User: The target is a bacterial MoaD/ThiS family protein.

Target sequence: MDRVRVEVMSWLSRYLDTGRPSRVILEQDVGDGTTVRQLLEEIASDNQEFREVLFDATTGRLSGHIGLILNGRFLELAGGLEAELKPGDVVRLMPGFSGG

Starting antibody Fv, numbered sequentially along each chain: VH: EVQLVESGGGLVQPGGSLRLSCAASGYTIRDANVHWVRQAPGKGLEWIGGILPFFDYIIFSPKFKGRFTISADTSKNTAYLQMNSLRAEDTAVYYCAREVILILPGYWGQGTLVTVSS VL: DIQMTQSPSSLSASVGDRVTITCRASSSDDDYYLHWYQQKPGKAPKLLIYSDDNLQSGVPSRFSGSRSGTDFTLTISSLQPEDFATYYCQQADIDTLAQTFGQGTKVEIK

In silico complex, binder last:
């Protein structure tokens, strides 16, 4: 089955209910046409606090406090939240960019 | 536009304390991470620590943990560096800087001089 | 913690020279980014290169960055009068958010 890797860094992983205060590596099964948004929503499905820091509730966009790197490229350069994932893709969450 | 202005520097005796302020304008301080960096006269840049106000997260270089604290007051749009038990080697220009991209301090203040001398 | 060893600590060069400055990271993993700054006396640092080799907007194309393993290089292809300054590398740990500056390289007129 095709999988992607999601890396949640230690400053952010505290919002996941894993019992570990360190970097978290998730391996997620993806089907054809699965988007970055769908992947993140699946990860956050049982973690309301994680969802609240990850997404801007008003706009539905990725929070300005969260950056996402898809295969070494900024999300906006890789097609945004609606970009389709491929097997072997690596998603990395990091501190975001200020507006302005 | 984004500006950061440091203040609170001056002359202080060894063992003393000083609080530096970093007043932000052009954005809300809660919305971006702020770091403190110092530079001793004729020396290089040295990262002290930072605050991520949205996450209530503070991180320090191990060198400064325990003597310095970082905070932010969103009602005053200001970040602070509290320095205690100051030593002569703490004499430096202290900068605050706001992150722009990839944990990157991109907007810098002009700096405030702290001199620790008897 | 990642240590950054920057070399040389100073150099003398003439206008038109090719200048190369190197930073070496103490760790080979990929959990950090490296940036390059220029600083002139009495001024705050100015970003030149971010994330190893990306040129910041408004920075002349004579500046470039590259990476080979733990070795990072800033190159000025043809030194100009305004390029006499001190240059710093800075790593940013994406896991802990800790930062480390190199000790700096002062580029002086020969």

Expert: All structures and outcomes here are model predictions, untested by experiment.

User: Is the light I94S variant worse at binding the target than the starting design?

Expert: No, it is predicted to be about equivalent. In CDR-L3, isoleucine packs against target Met9 and Arg92 and makes a backbone hydrogen bond to Trp11. Serine instead hydrogen-bonds to Arg92 and touches Met94, apparently an even trade. The starting design remains the running best.

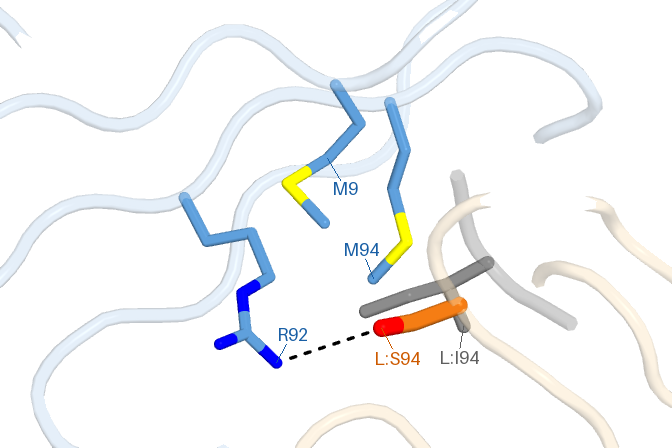
Light I94S near target Met9, Arg92 and Met94, with the old side chain gray, the new orange and the target blue. Here and below, any dashes link polar atoms that lie close in one sampled model; the text counts only contacts that most of the models share.

User: What's the binding outcome of heavy I101N?

Expert: A predicted improvement, so it becomes the running best. This CDR-H3 residue gives up packing against target Phe97 and only grazes Gly96, while light Ile94 loses target Arg92. The contacts don't explain the gain.

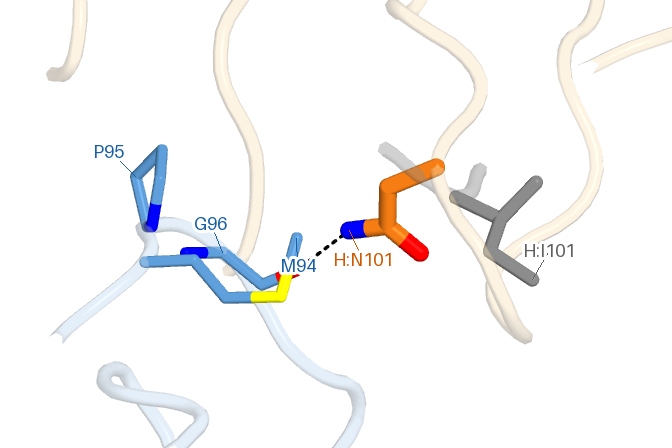
Heavy I101N near target Met94, Pro95 and Gly96, with the old binder laid onto the new pose.

User: Should heavy Y57W + light D95Q be considered a gain-of-binding variant?

Expert: No, it is predicted to lose heavily. Heavy Tyr57 rests on target Trp11, while light Asp95 hydrogen-bonds to target Ser10 and packs against Met9 and Arg23. The variant cannot be placed reliably, and either mutation could be responsible.

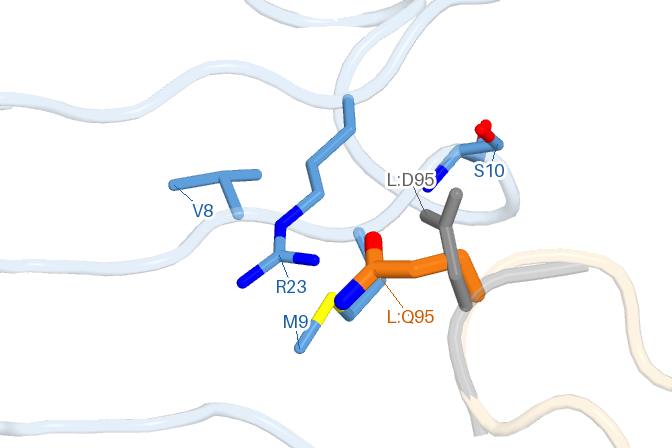
Light D95Q near target Met9, Ser10 and Arg23, laid onto the earlier design's pose.

User: Does light D95S compromise binding relative to the running best?

Expert: Yes, severely in the prediction, again with no dependable pose. This mutation alone suffices, suggesting that the hydrogen bonds to target Ser10 need aspartate's shape and charge.

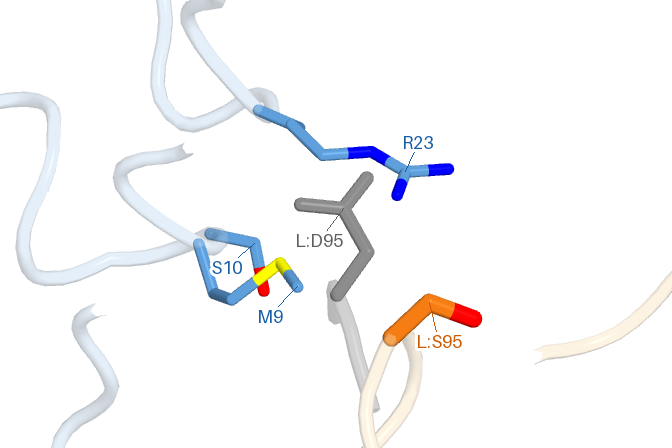
Light D95S near target Met9, Ser10 and Arg23.

User: Is light D30N + light D95Y worse at binding than the running best?

Expert: Yes, it is predicted to be far worse, and its placement is uncertain. Light Asp30 only brushes target Arg92, so losing light Asp95's hold on target Ser10 is the likelier cause.

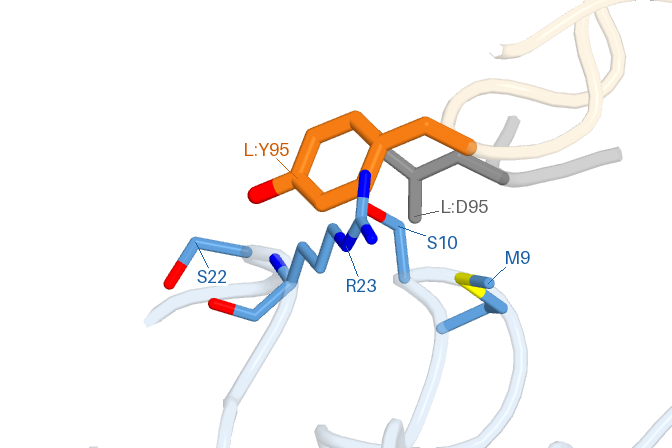
Light D95Y near target Met9, Ser10 and Arg23, laid onto the earlier design's pose.

User: What's the binding outcome of heavy L102F + light D31Y?

Expert: A computed improvement, and both mutations carry forward. Heavy Leu102 has no stable contact, whereas phenylalanine nestles among target Ile66, Gly67, Phe74, Met94 and Gly96 to Ser98, with a backbone hydrogen bond to Phe97. Its ring seems suited to that largely nonpolar patch.

In CDR-L1, tyrosine trades aspartate's salt bridges with target Arg23 and Arg92 for packing against both, plus Glu7 and Met9. It also hydrogen-bonds to Glu7 and Arg23. Either mutation, or both, could supply the gain.

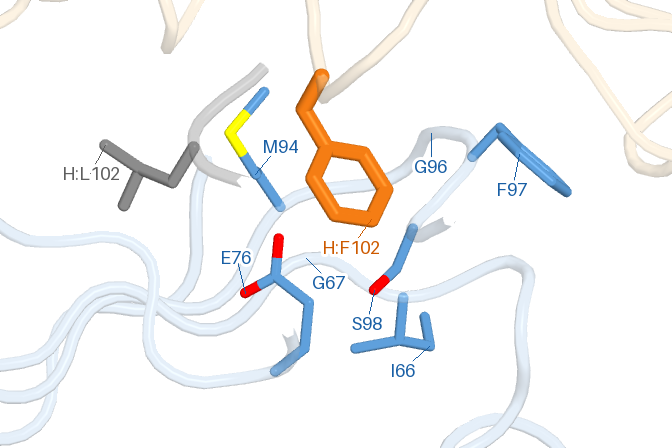
Heavy L102F near target Ile66, Gly67, Met94 and Phe97, with the old binder laid onto the new pose.

User: Should light I94L be considered a gain-of-binding variant?

Expert: No, it loses predicted binding. Isoleucine now touches target Met9 and Met94, while leucine keeps Met94 but exchanges Met9 for Ile69. Both are hydrophobic, so shape probably matters here.

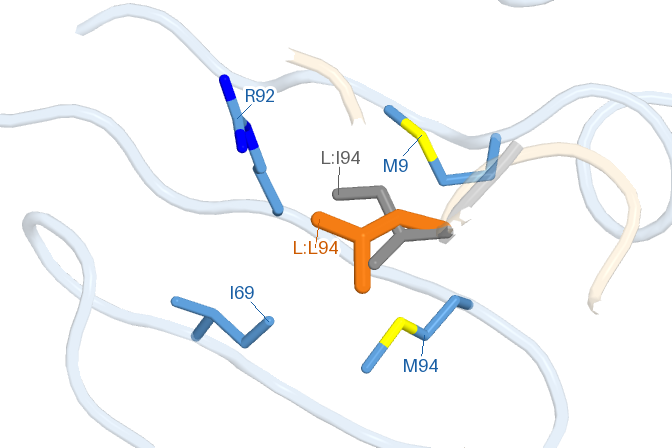
Light I94L near target Met9, Ile69 and Met94.

User: Does heavy F54P + light Y31D compromise binding?

Expert: Yes, the predicted loss is large. In CDR-H2, proline nearly loses phenylalanine's contact with target His65. Light Asp31 regains its salt bridges, but gives up the ring's packing and sits near the like-charged target Glu7. Both changes may hurt.

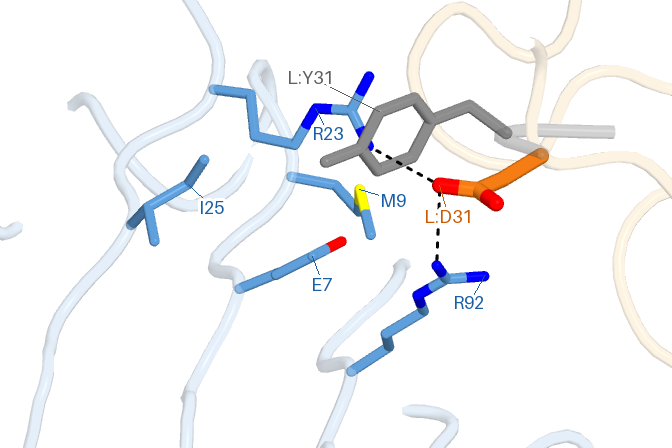
Light Y31D near target Glu7, Arg23 and Arg92.

User: Is heavy F54Y + light Y31D worse at binding than the running best?

Expert: Yes, it is modelled as worse. Heavy Tyr54 keeps the contact with target His65, and light Asp31 again approaches target Glu7. The loss is smaller than with proline, suggesting that a ring lying against His65 is preferable.

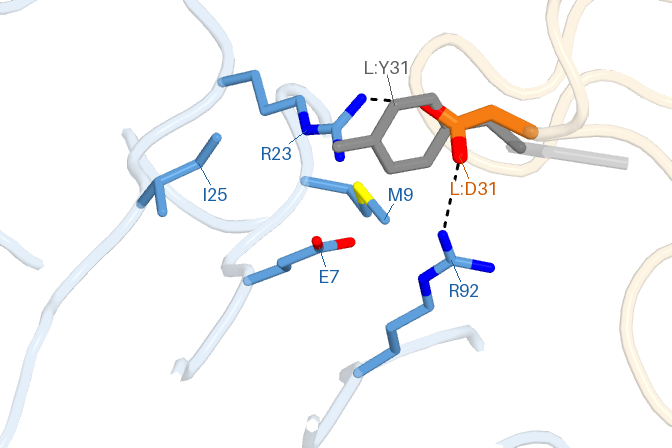
Light Y31D among target Glu7, Met9, Arg23 and Arg92.

User: What's the binding outcome of heavy F54K + heavy E99Y?

Expert: A predicted reduction. Lysine still lies against target His65, and tyrosine packs on target Phe97, which glutamate only skims. These contacts offer no clear cause.

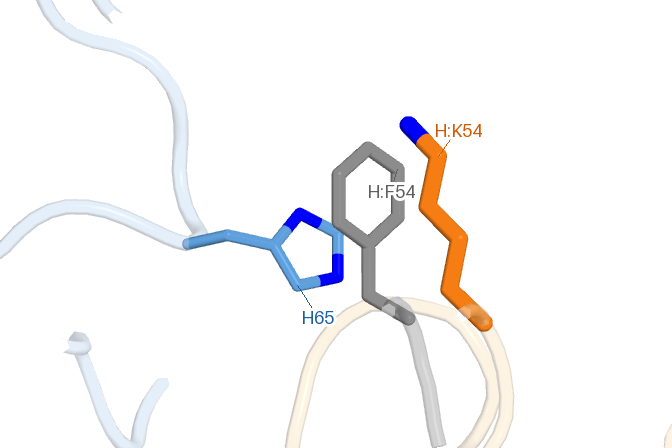
Heavy F54K beside target His65.

User: Should light I94K be considered a gain-of-binding variant?

Expert: No, predicted binding falls sharply. Lysine leaves target Met9 and Met94 and puts its positive charge beside Arg92. Light Tyr31 also loses its hydrogen bond to target Glu7 and its packing on Met9 and Arg23, so repulsion may unsettle the neighbouring loop.

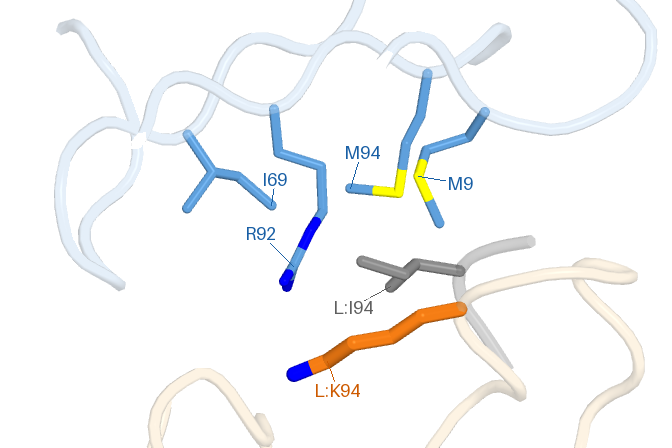
Light I94K near target Met9, Arg92 and Met94.

User: Does light Y31W compromise binding?

Expert: Yes, it is expected to. Tryptophan still covers target Glu7, Met9 and Arg23 and reaches Ile25, but loses Arg92 and both hydrogen bonds. Tyrosine's hydroxyl and size appear to matter beyond simply being aromatic.

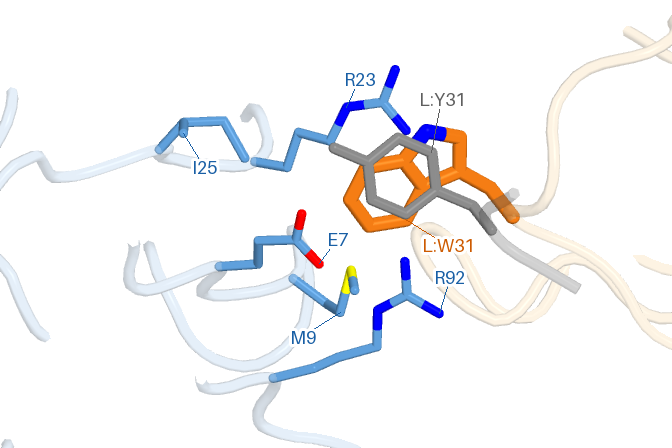
Light Y31W near target Glu7, Met9, Arg23 and Ile25.

User: Is heavy I103K + light Y31I worse at binding than the running best?

Expert: Yes, it is predicted to be worse. Heavy Lys103 trades packing on target Met94 for a salt bridge with Glu76. Light Ile31 keeps none of tyrosine's contacts, and light Asp95 loses a salt bridge to target Arg23. The losses seem to outweigh the new bridge.

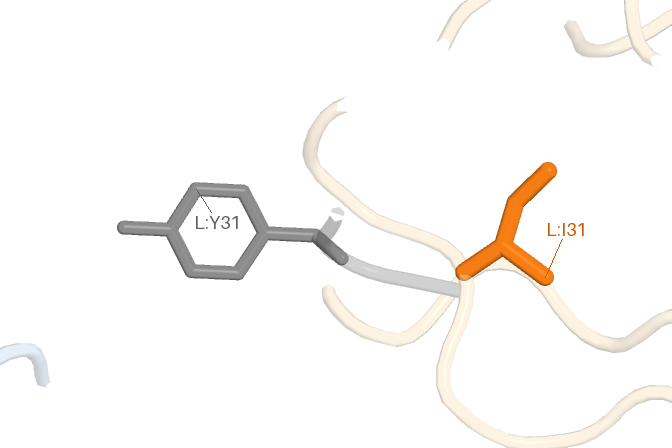
Light Y31I, with the old binder laid onto the new pose and no target residue close enough to draw.

User: What's the binding outcome of heavy N101P + light I94V?

Expert: A computed reduction. Proline packs against target Phe74 and Ser98, where asparagine only grazes Phe97 and Gly99, and valine keeps both target methionines. The contacts don't account for the drop, though proline may constrain CDR-H3.

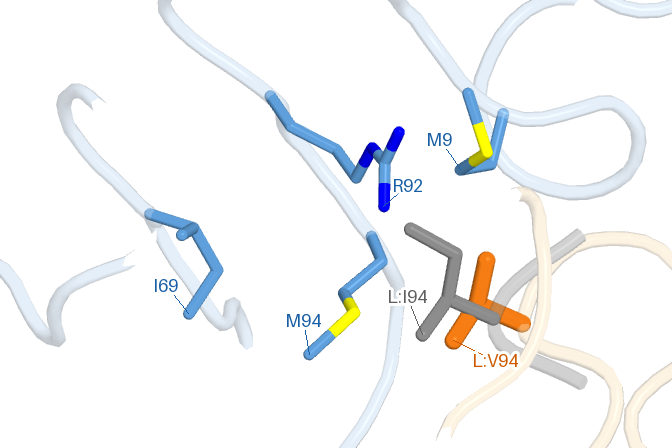
Light I94V near target Met9 and Met94.

User: Should heavy A32L + light Y31E be considered a gain-of-binding variant?

Expert: No, it loses binding in the model. In CDR-H1, leucine forfeits alanine's contact with target Phe97. Light Glu31 forms salt bridges with target Arg23 and Arg92 but lacks tyrosine's packing. As with aspartate, charge pairing may be a poor substitute, although neither is tried alone.

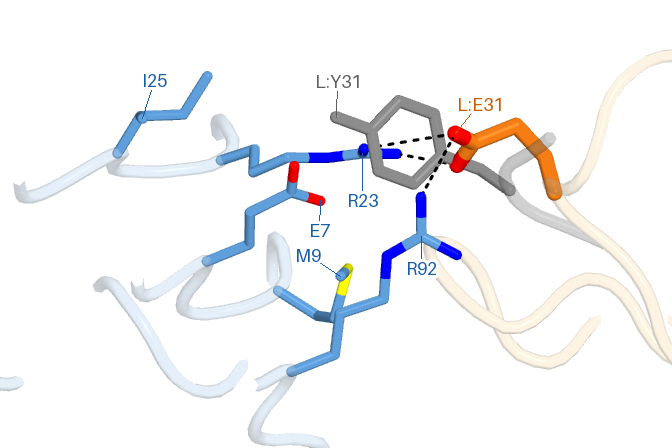
Light Y31E near target Glu7, Arg23 and Arg92.

User: Does heavy R30N + light I94L compromise binding?

Expert: Yes, predicted binding drops. Heavy position 30 hardly touches target His65 either way, while light Leu94 again loses target Met9. Leucine also loses on its own, making it the likelier cause.

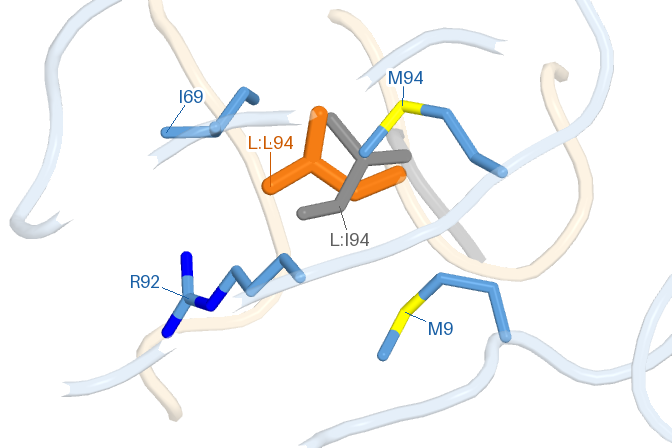
Light I94L near target Met9, Arg92 and Met94.

User: Is heavy L104I + light Y33F worse at binding than the running best?

Expert: No, it is predicted to be better and becomes the running best. Heavy position 104 has no lasting contact before or after. Light Phe33 keeps target Ile69 and adds Gly72 and Phe74, perhaps because dropping the hydroxyl suits this nonpolar surface. Heavy Asn33 also gains target Gly96, and light Ile94 gains target Ile69. Neither mutation can claim sole credit.

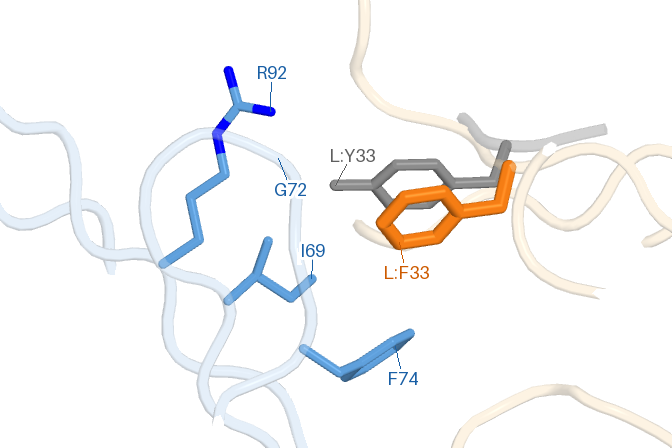
Light Y33F near target Ile69, Gly72 and Phe74.

User: What's the binding outcome of heavy F54T + heavy I103W?

Expert: A large predicted reduction. Threonine keeps target His65 and adds a hydrogen bond to it, but tryptophan loses target Met94 and only skims Pro95 and Gly96. Heavy Phe55 also loses target Pro95. Tryptophan may be too bulky, though the missing ring at heavy 54 could contribute.

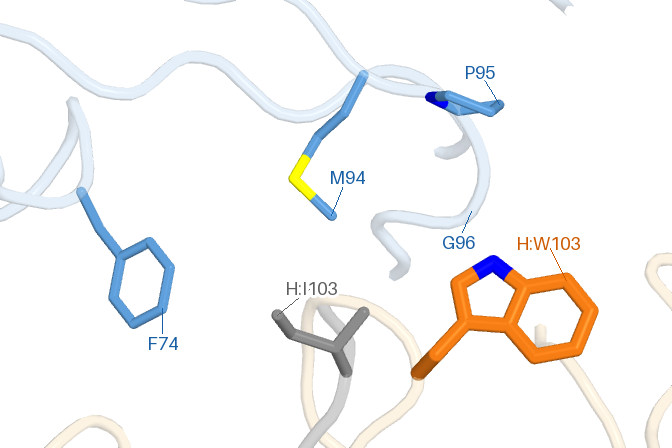
Heavy I103W near target Met94, Pro95 and Gly96.

User: Which design is best overall?

Expert: The one carrying heavy I101N + L102F + L104I and light D31Y + Y33F. It is predicted to be far better than the start, with moderate confidence in its interface.

Its sequence is: VH: EVQLVESGGGLVQPGGSLRLSCAASGYTIRDANVHWVRQAPGKGLEWIGGILPFFDYIIFSPKFKGRFTISADTSKNTAYLQMNSLRAEDTAVYYCAREVNFIIPGYWGQGTLVTVSS VL: DIQMTQSPSSLSASVGDRVTITCRASSSDDYYFLHWYQQKPGKAPKLLIYSDDNLQSGVPSRFSGSRSGTDFTLTISSLQPEDFATYYCQQADIDTLAQTFGQGTKVEIK

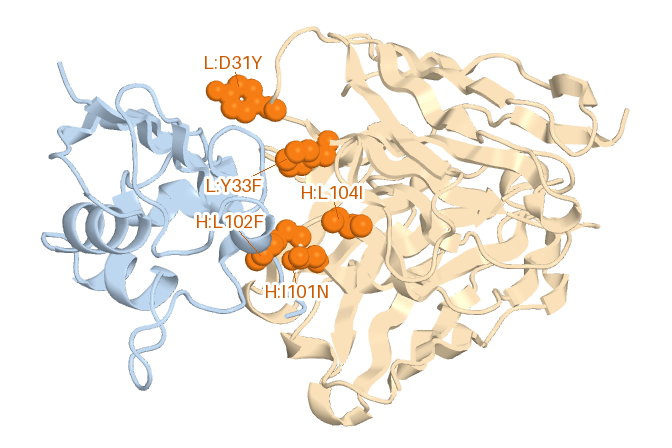
The final complex, with the target pale blue, the binder pale orange and the changed side chains as orange spheres.

User: What does this target want from a binder?

Expert: On the light chain, the predictions favor Asp95 hydrogen-bonding to target Ser10, and Tyr31 packing among target Glu7, Met9, Arg23 and Arg92. They also favor Ile94 against target Met9, Ile69 and Met94, although serine matches it in the starting design.

They favor aromatic rings on the nonpolar surface around target Phe74, supplied by heavy Phe102 and light Phe33, each introduced alongside another mutation. Heavy Asn101 is preferred to isoleucine and ends up hydrogen-bonded to target Glu76. Heavy Phe54 on target His65 and heavy Ile103 on target Met94 look worth keeping, on evidence from paired mutations only. Heavy Phe55 and Tyr57 cover target Trp11.

The predictions argue against replacing light Asp95, putting leucine or especially lysine at light 94, and exchanging light Tyr31 for tryptophan or, less certainly, an acidic or aliphatic residue. Variants that trade packing for salt bridges consistently fare worse.